# Fitting a nanobody to bacterial riboflavin kinase

A phenylalanine on a loop of bacterial riboflavin kinase, the enzyme that phosphorylates vitamin B2, marked the site studied here. Framework and CDR residues of the starting nanobody converged on it.

Target sequence: MSDWIQVKGSVKKGHGVASGKSGDPRFPKGTIAMQKPLFAEQGLDISGYFLGTINVSIYPYRYEIEKPKYTFRDIKWAKEEPAEDFSFFDCRIILNSGEKFEGLVYYPHPETKPEHFQEPEVLEIMTPFIQDLKYEDEVVLELDRRQIEIHKS

Starting nanobody: QVQLQESGGGLVQAGGSLRLSCAAAGRTFSIKMMGWFRQAPGKEREFVGTMQWVDDNTYYADSVKGRFIISRDNAKNTVYLQMNSLKPEDTAVYYCAASEDQGNPGRDYDYWGQGTQVTVSS

Backbone model:
Amino acid sequence: MSDWIQVKGSVKKGHGVASGKSGDPRFPKGTIAMQKPLFAEQGLDISGYFLGTINVSIYPYRYEIEKPKYTFRDIKWAKEEPAEDFSFFDCRIILNSGEKFEGLVYYPHPETKPEHFQEPEVLEIMTPFIQDLKYEDEVVLELDRRQIEIHKS
Amino acid sequence: QVQLQESGGGLVQAGGSLRLSCAAAGRTFSIKMMGWFRQAPGKEREFVGTMQWVDDNTYYADSVKGRFIISRDNAKNTVYLQMNSLKPEDTAVYYCAASEDQGNPGRDYDYWGQGTQVTVSS
Repeated sequence: MSDWIQVKGSVKKGHGVASGKSGDPRFPKGTIAMQKPLFAEQGLDISGYFLGTINVSIYPYRYEIEKPKYTFRDIKWAKEEPAEDFSFFDCRIILNSGEKFEGLVYYPHPETKPEHFQEPEVLEIMTPFIQDLKYEDEVVLELDRRQIEIHKS
Repeated sequence: QVQLQESGGGLVQAGGSLRLSCAAAGRTFSIKMMGWFRQAPGKEREFVGTMQWVDDNTYYADSVKGRFIISRDNAKNTVYLQMNSLKPEDTAVYYCAASEDQGNPGRDYDYWGQGTQVTVSS
């Protein structure tokens, strides 16, 4: 049984590596596109999702993982990178229009992510493509507190 | 800077097909997404479809899914919109847009073309 809570957030541009914005020649297709087949092998099919994340700042709140819906360990998705651990959490994103989208929080574990580290107030959200979203939009996230905890810093 | 130029608009009968082109020039190496929007008279600009440039994944508005196909020229910085089974409600000015961000940008594209008119007669 889910225990949904709401938290306000603001849409931010990310580093681009997960979506390929950095222009890094090691990741020409973007990070999530390279990881997708490995997640599918582990039982998570993201075929209906946009292959990139929405970065949402929940400042001044912070998140801590509790009991992820999925955790995959030792995922070797790039030749030049060490294997990484990934966790996923149920979420919903609600736009100013009131339109709601089902998604997953995408969490590469910091102890296994050598080049990129998100602040504990920024969540990376995977959803289907959201055509009406803009950077700096205010949104509401619905999170399952059995999976992820939210605290004021 | 990136400049976008649409072409291929025109008049077509309902049920017909039309192919739009969008050529990108300038600092095109920075483009991560290219897509199509449209605006009918008296209405707000609406999303039609978009393509992630590096991996060719496409995403479409429900109103055009299955009828419109976005593709690209392998050798060029050109995206196409193949419009099939056209309806009078597809009548609009069609705009090409490009973004330097491969995240989930929604409507927040960095560059826009001037538009090309598509008119679908009954």

Residues are numbered sequentially along each chain, without an antibody numbering scheme. All structures and binding outcomes came from computation, and none was measured.

That phenylalanine, target F129, lay against binder F47, T50, Y59 and N104. Nearby, target F50 met binder M33, Q52, Y59 and N104. The nanobody's CDR3 followed the target loop from T127 to Y135 and also reached target S19 and K21. Each candidate was made from, and compared with, the running best, initially the starting nanobody.

## 1. V54P + D101I

Binder V54, in CDR2, rested against target K29. Binder D101, in CDR3, touched target K21 and hydrogen-bonded to Y135. With proline and isoleucine in their places, predicted affinity decreased sharply.

The model could not place this candidate reliably. Proline may have strained CDR2, and isoleucine could not supply aspartate's side-chain hydrogen bond, but the two effects could not be separated.

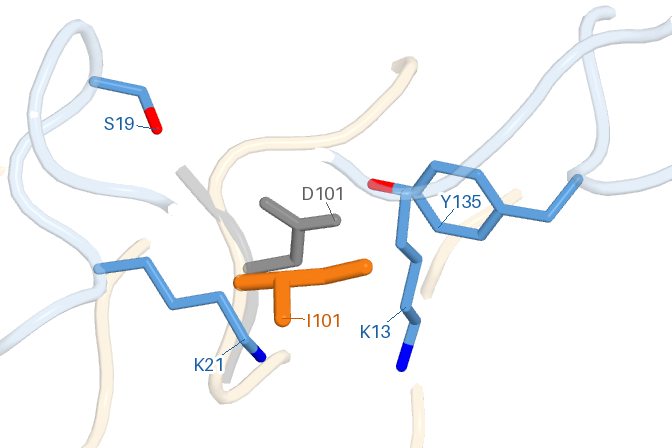
D101I, with the candidate laid onto the earlier design's pose, shows the old side chain in gray, the new one in orange and target K13, S19, K21 and Y135 in blue. Only one of the repeated predictions is pictured each time, with dashes for its possible hydrogen bonds; the discussion ignores those that don't recur across predictions.

## 2. Y59G + G106S

This pair removed the ring of Y59, in CDR2, which lay against target F50 and F129. It also added a side chain at G106, in CDR3, which grazed target F129, I130, Q131 and L133. The candidate was far less likely to bind, by the model.

No dependable pose emerged. Lost aromatic packing and crowding by the serine were both plausible causes.

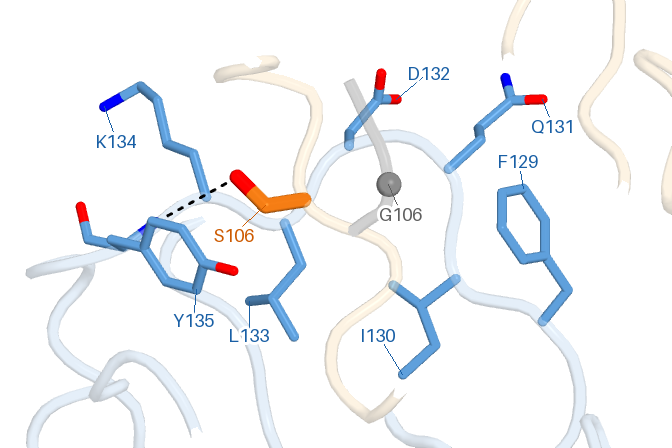
G106S is shown beside the target stretch from F129 to Y135.

## 3. G106F

The same binder glycine, lightly touching the target between F129 and L133, became phenylalanine. The mutation was predicted to impair binding.

The new ring settled against target L133, while binder N104 lost its packing with target F129. A side chain here probably shifted CDR3 at a cost that the added hydrophobic contact did not repay.

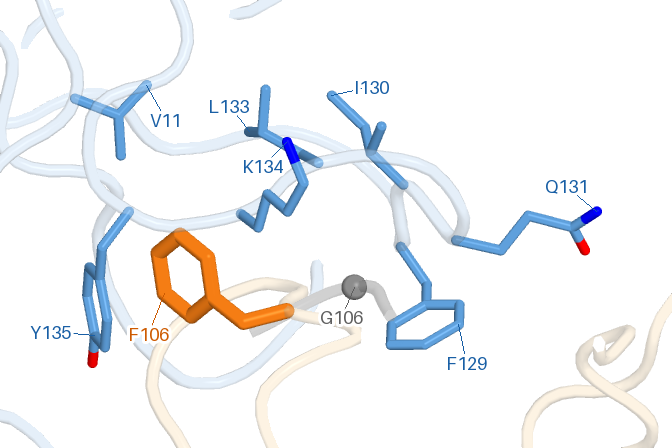
G106F appears with target residues including V11, F129 and L133.

## 4. D108E

In CDR3, D108 lay against target K134 and Y135 and hydrogen-bonded to the backbone of Y135. Lengthening it to glutamate gave a poorer predicted binder.

E108 retained only the packing with Y135, and binder R107 lost its backbone hydrogen bond to target L133. Since the charge was unchanged, the likely problem was reach: an extra methylene can carry a carboxylate past its partner.

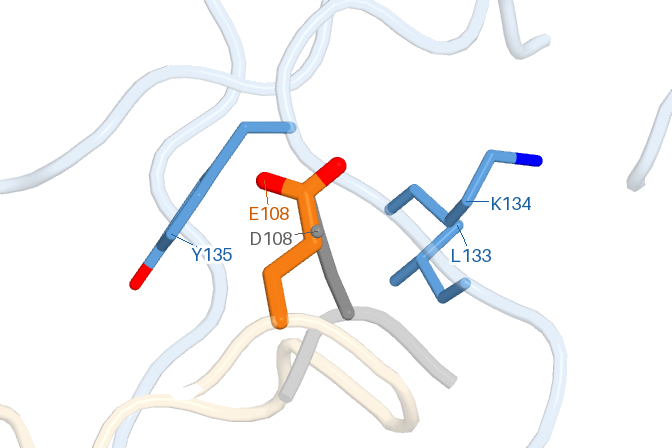
D108E is drawn with target L133, K134 and Y135.

## 5. D55N

Binder D55, in CDR2, skimmed target K29, A33 and L51. Exchanging its acid for an amide left predicted affinity essentially unchanged, and the mutation was not kept.

N55 made the same faint contacts, and binder K32 gained packing with target S22. The negative charge apparently mattered little at this peripheral position.

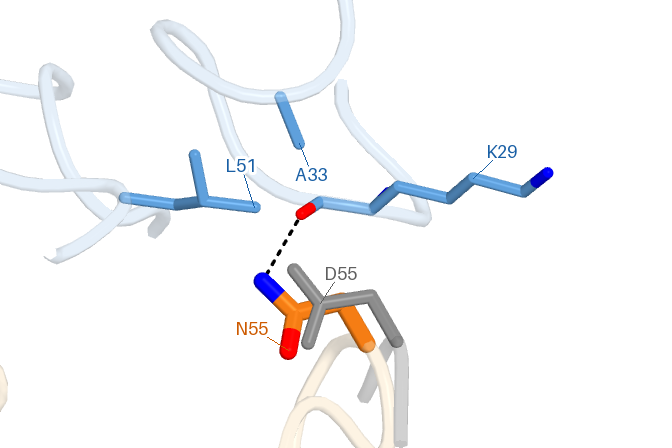
D55N is shown near target K29, A33 and L51.

## 6. Q102E

The opposite exchange, amide to acid, was made at Q102 in CDR3, which touched target S19 and hydrogen-bonded to its backbone. Predicted affinity increased, and this candidate became the running best.

E102 stayed against S19 but now hydrogen-bonded to the backbone of target T31, in a helix. Binder F29 also came to rest on target G23. A carboxylate is a strong acceptor for a backbone NH group, which may explain the gain.

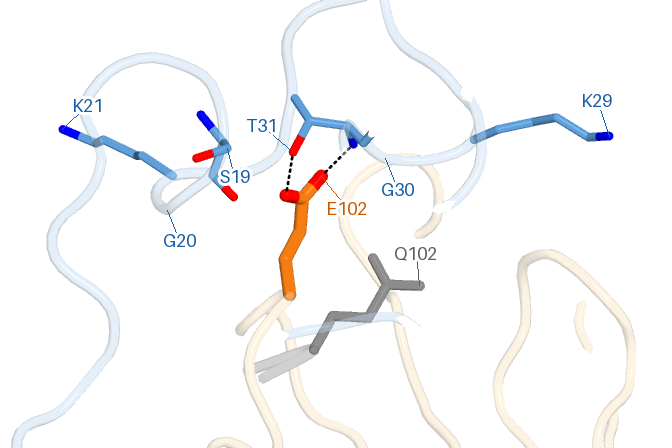
Q102E appears among target S19 to K21 and K29 to T31.

## 7. P105R + R107L

Within CDR3, P105 only brushed target L133 and Y135, while R107 lay against target D132 and shared a backbone hydrogen bond with L133. Changing them to arginine and leucine produced a better predicted binder, and both mutations joined Q102E in the running best.

R105 packed against target L133 and Y135 and hydrogen-bonded to the latter. L107 preserved the old contacts and added packing with target L133 and K134. Binder N104 and G106 gained hydrogen bonds to the backbones of target T127 and Q131, respectively, although binder F29 and D55 lost packing. CDR3 seemed to fit the target loop more closely, but neither mutation could be credited alone.

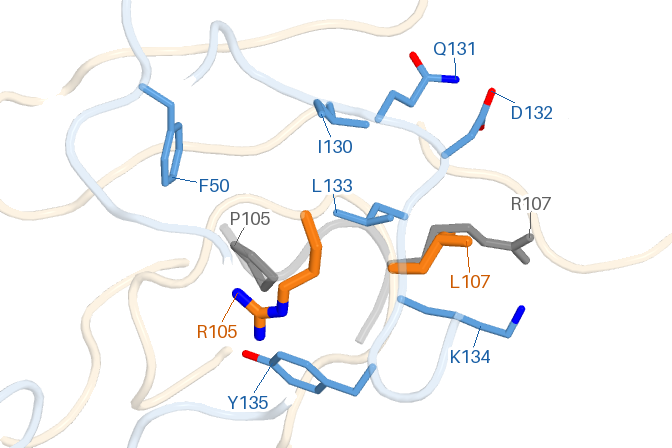
P105R + R107L is shown with target F50 and I130 to Y135.

## 8. E100T + N104L

In CDR3, E100 had no consistent target partner. N104, by contrast, nestled among target F50, I54 and F129, hydrogen-bonding to T127 and to the backbones of T53, T127, P128 and I130. With threonine and leucine substituted, the nanobody was less likely to bind, by the model.

L104 packed against target F50, I54 and I130, but of its hydrogen bonds only the backbone link to T53 survived. Binder G106 also lost its bond to target Q131. The missing asparagine amide was the likeliest cause, though a contribution from E100T could not be excluded.

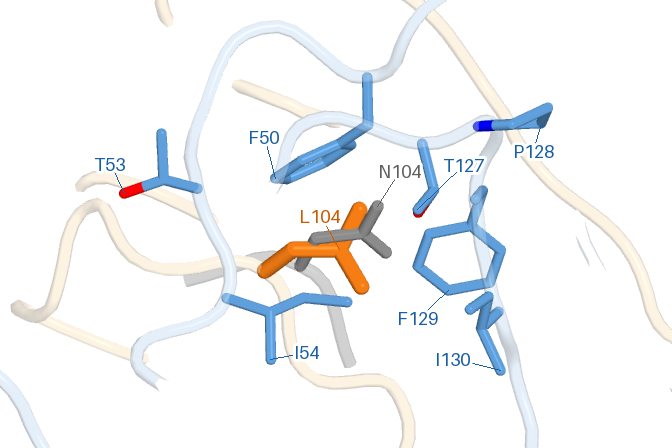
N104L is drawn with target F50, T53, I54 and T127 to I130.

## 9. D101I

This mutation from the first candidate now appeared alone. In the running best, binder D101 touched target K13 and hydrogen-bonded to Y135. Isoleucine decreased predicted affinity.

I101 still met K13, but the Y135 bond disappeared, as did the backbone bond between binder N104 and target T53. An acid probably suited the neighboring lysine and tyrosine better than a hydrocarbon did.

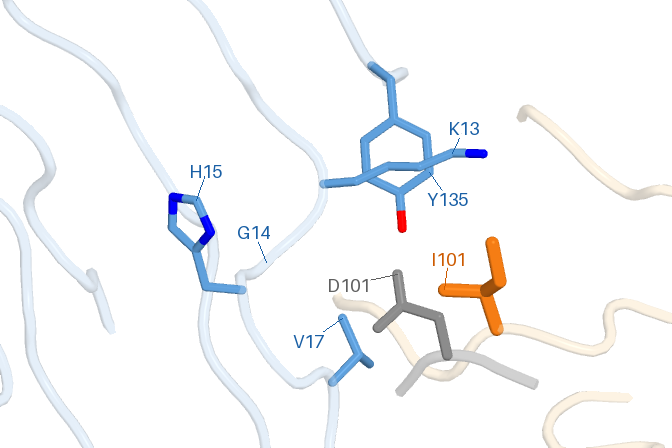
D101I appears with target K13, G14, H15, V17 and Y135.

## 10. G106D + D110N

By now, binder G106 formed backbone hydrogen bonds with target I130, Q131 and L133, and D110, also in CDR3, made a salt bridge with target K13. Adding an acid at the first position and neutralizing the second was predicted to impair binding severely.

Neither new residue held a lasting target contact. Binder L107 lost its backbone bond to target L133, although binder D55 regained packing with target L51. Disrupted backbone pairing and the lost salt bridge could each have contributed.

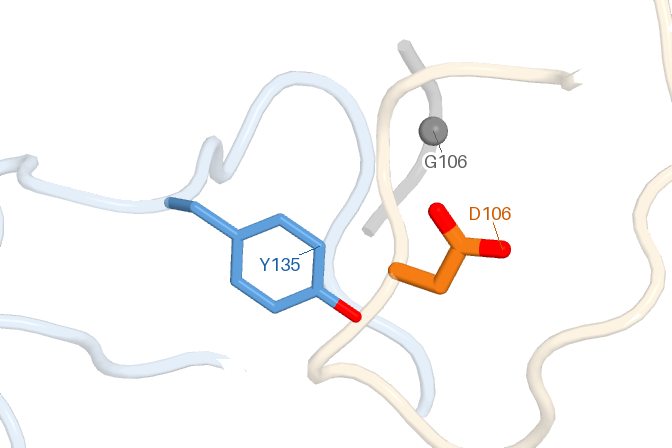
G106D is shown with target Y135, the old binder having been laid onto the new pose.

## 11. N104I

Isoleucine replaced binder N104, which packed among target F50, I54 and F129 within a web of hydrogen bonds. The result was a poorer predicted binder.

I104 merely grazed target L133. Binder G106 lost its bond to target I130, and binder L107 slipped off target L133 and K134. Together with the leucine candidate, this suggested that the pocket, despite its hydrophobic lining, needed a side chain able to satisfy its polar groups.

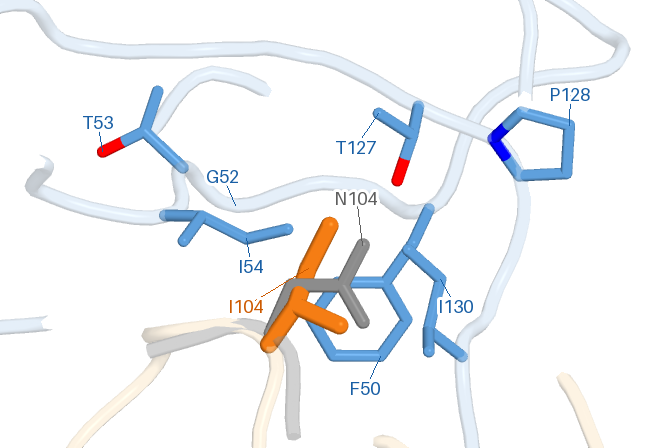
N104I is drawn with target residues including F50, T53, I54, T127 and I130.

## 12. N57F

Binder N57, in CDR2, had only a glancing contact with target L51. With phenylalanine there, the candidate was about as likely to bind, by the model, and the running best stood.

F57 just reached target K36 and L51. Elsewhere, binder D55 gained packing with target L51, and binder R105 with target K134. The ring probably buried too little surface to matter.

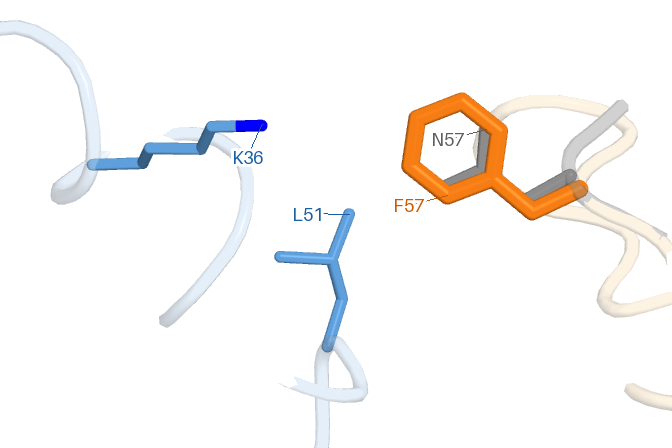
N57F appears beside target K36 and L51.

## 13. G106L

Leucine took the place of binder G106, whose backbone paired with target I130, Q131 and L133. Predicted affinity decreased steeply.

L106 lay against target Q131 and D132 but kept only the bond to L133. Binder N104 and L107 lost backbone bonds too, and binder R105 came off target L133. Every candidate that replaced this glycine fared worse, suggesting that its lack of a side chain, or its conformational freedom, let the backbones meet. Size alone did not explain the pattern, since phenylalanine had cost less, albeit in an earlier design.

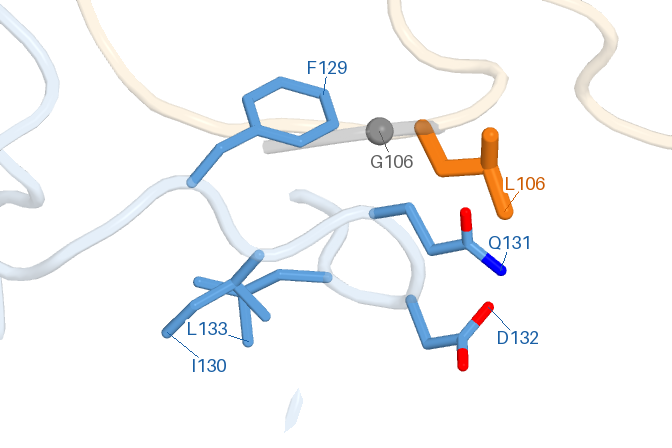
G106L is shown along target F129 to L133.

## 14. K32H

Binder K32, in CDR1, made only marginal contact with target P28 in the running best. Histidine was predicted to improve binding and was carried forward.

H32 had no stable target contact of its own. Binder F29 and D55 regained packing with target G23 and L51, respectively, while binder L107 lost it with target K134. The contacts did not clearly explain the gain, though removing a positive charge near a lysine-rich target loop may have helped.

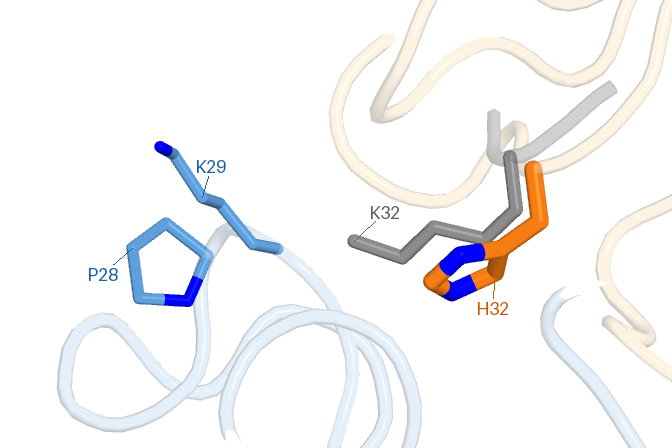
K32H is drawn with target P28 and K29.

## 15. T50E

Glutamate replaced T50, a small CDR2 residue tucked against target F129. This candidate was a far poorer predicted binder.

Its position on the target was too uncertain for contacts to be read. A longer, charged side chain was probably hard to accommodate against the aromatic surface, where it would have had to shed water.

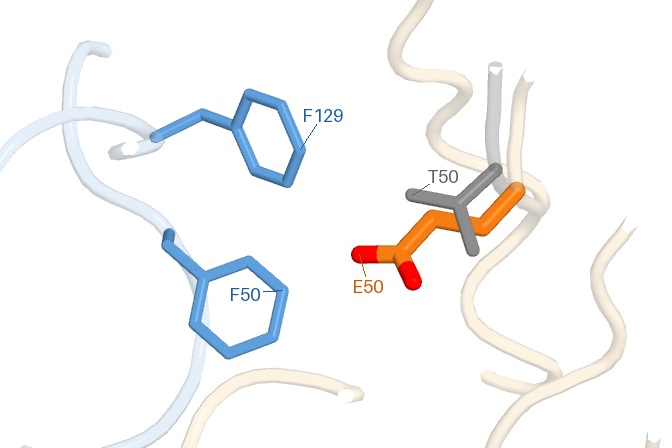
T50E appears with target F50 and F129.

## The resulting nanobody

The overall best was candidate 14, carrying K32H + Q102E + P105R + R107L. It was a far better predicted binder than the starting nanobody, and its interface was modelled with confidence.

Final sequence: QVQLQESGGGLVQAGGSLRLSCAAAGRTFSIHMMGWFRQAPGKEREFVGTMQWVDDNTYYADSVKGRFIISRDNAKNTVYLQMNSLKPEDTAVYYCAASEDEGNRGLDYDYWGQGTQVTVSS

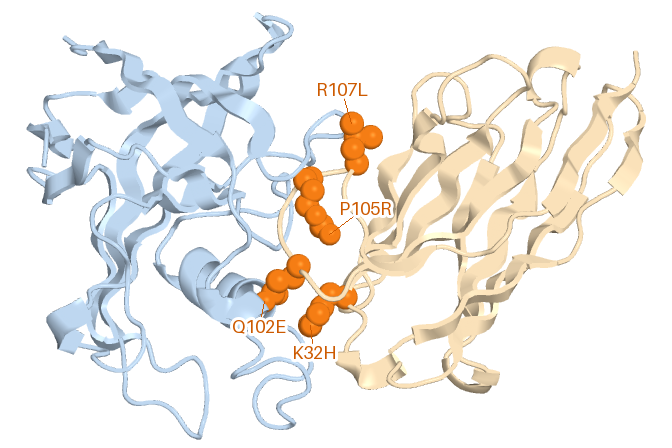
The whole final complex shows the target in pale blue and the binder in pale orange, with side chains that differ from the start as orange spheres.

## What this target wants from a binder

The predictions favored a CDR3 fitted closely to the target loop from T127 to Y135. In the binder, this meant asparagine at 104 for hydrogen bonding within the pocket, glycine at 106 for backbone pairing, and a short acid at 108. Binder R105 and L107 were favored as a pair, packing around target L133. Acids also suited binder position 101, near target Y135, and position 102, although the contacts of E102 did not persist in the final model. Binder D110 kept its salt bridge to target K13 but was never changed alone.

Target F50 and F129 were covered by uncharged binder residues, including M33, F47, Q52, the small T50 and the aromatic Y59. At the binder's rim, histidine was favored over lysine at 32, while the mutations at 55 and 57 made little difference.

The predictions argued against aliphatic replacements at binder positions 101 and 104, a side chain at 106, a longer acid at 108, glutamate at 50 and, less certainly, loss of the ring at 59. Above all, they favored added packing in CDR3 only when its hydrogen bonds to the target backbone stayed intact.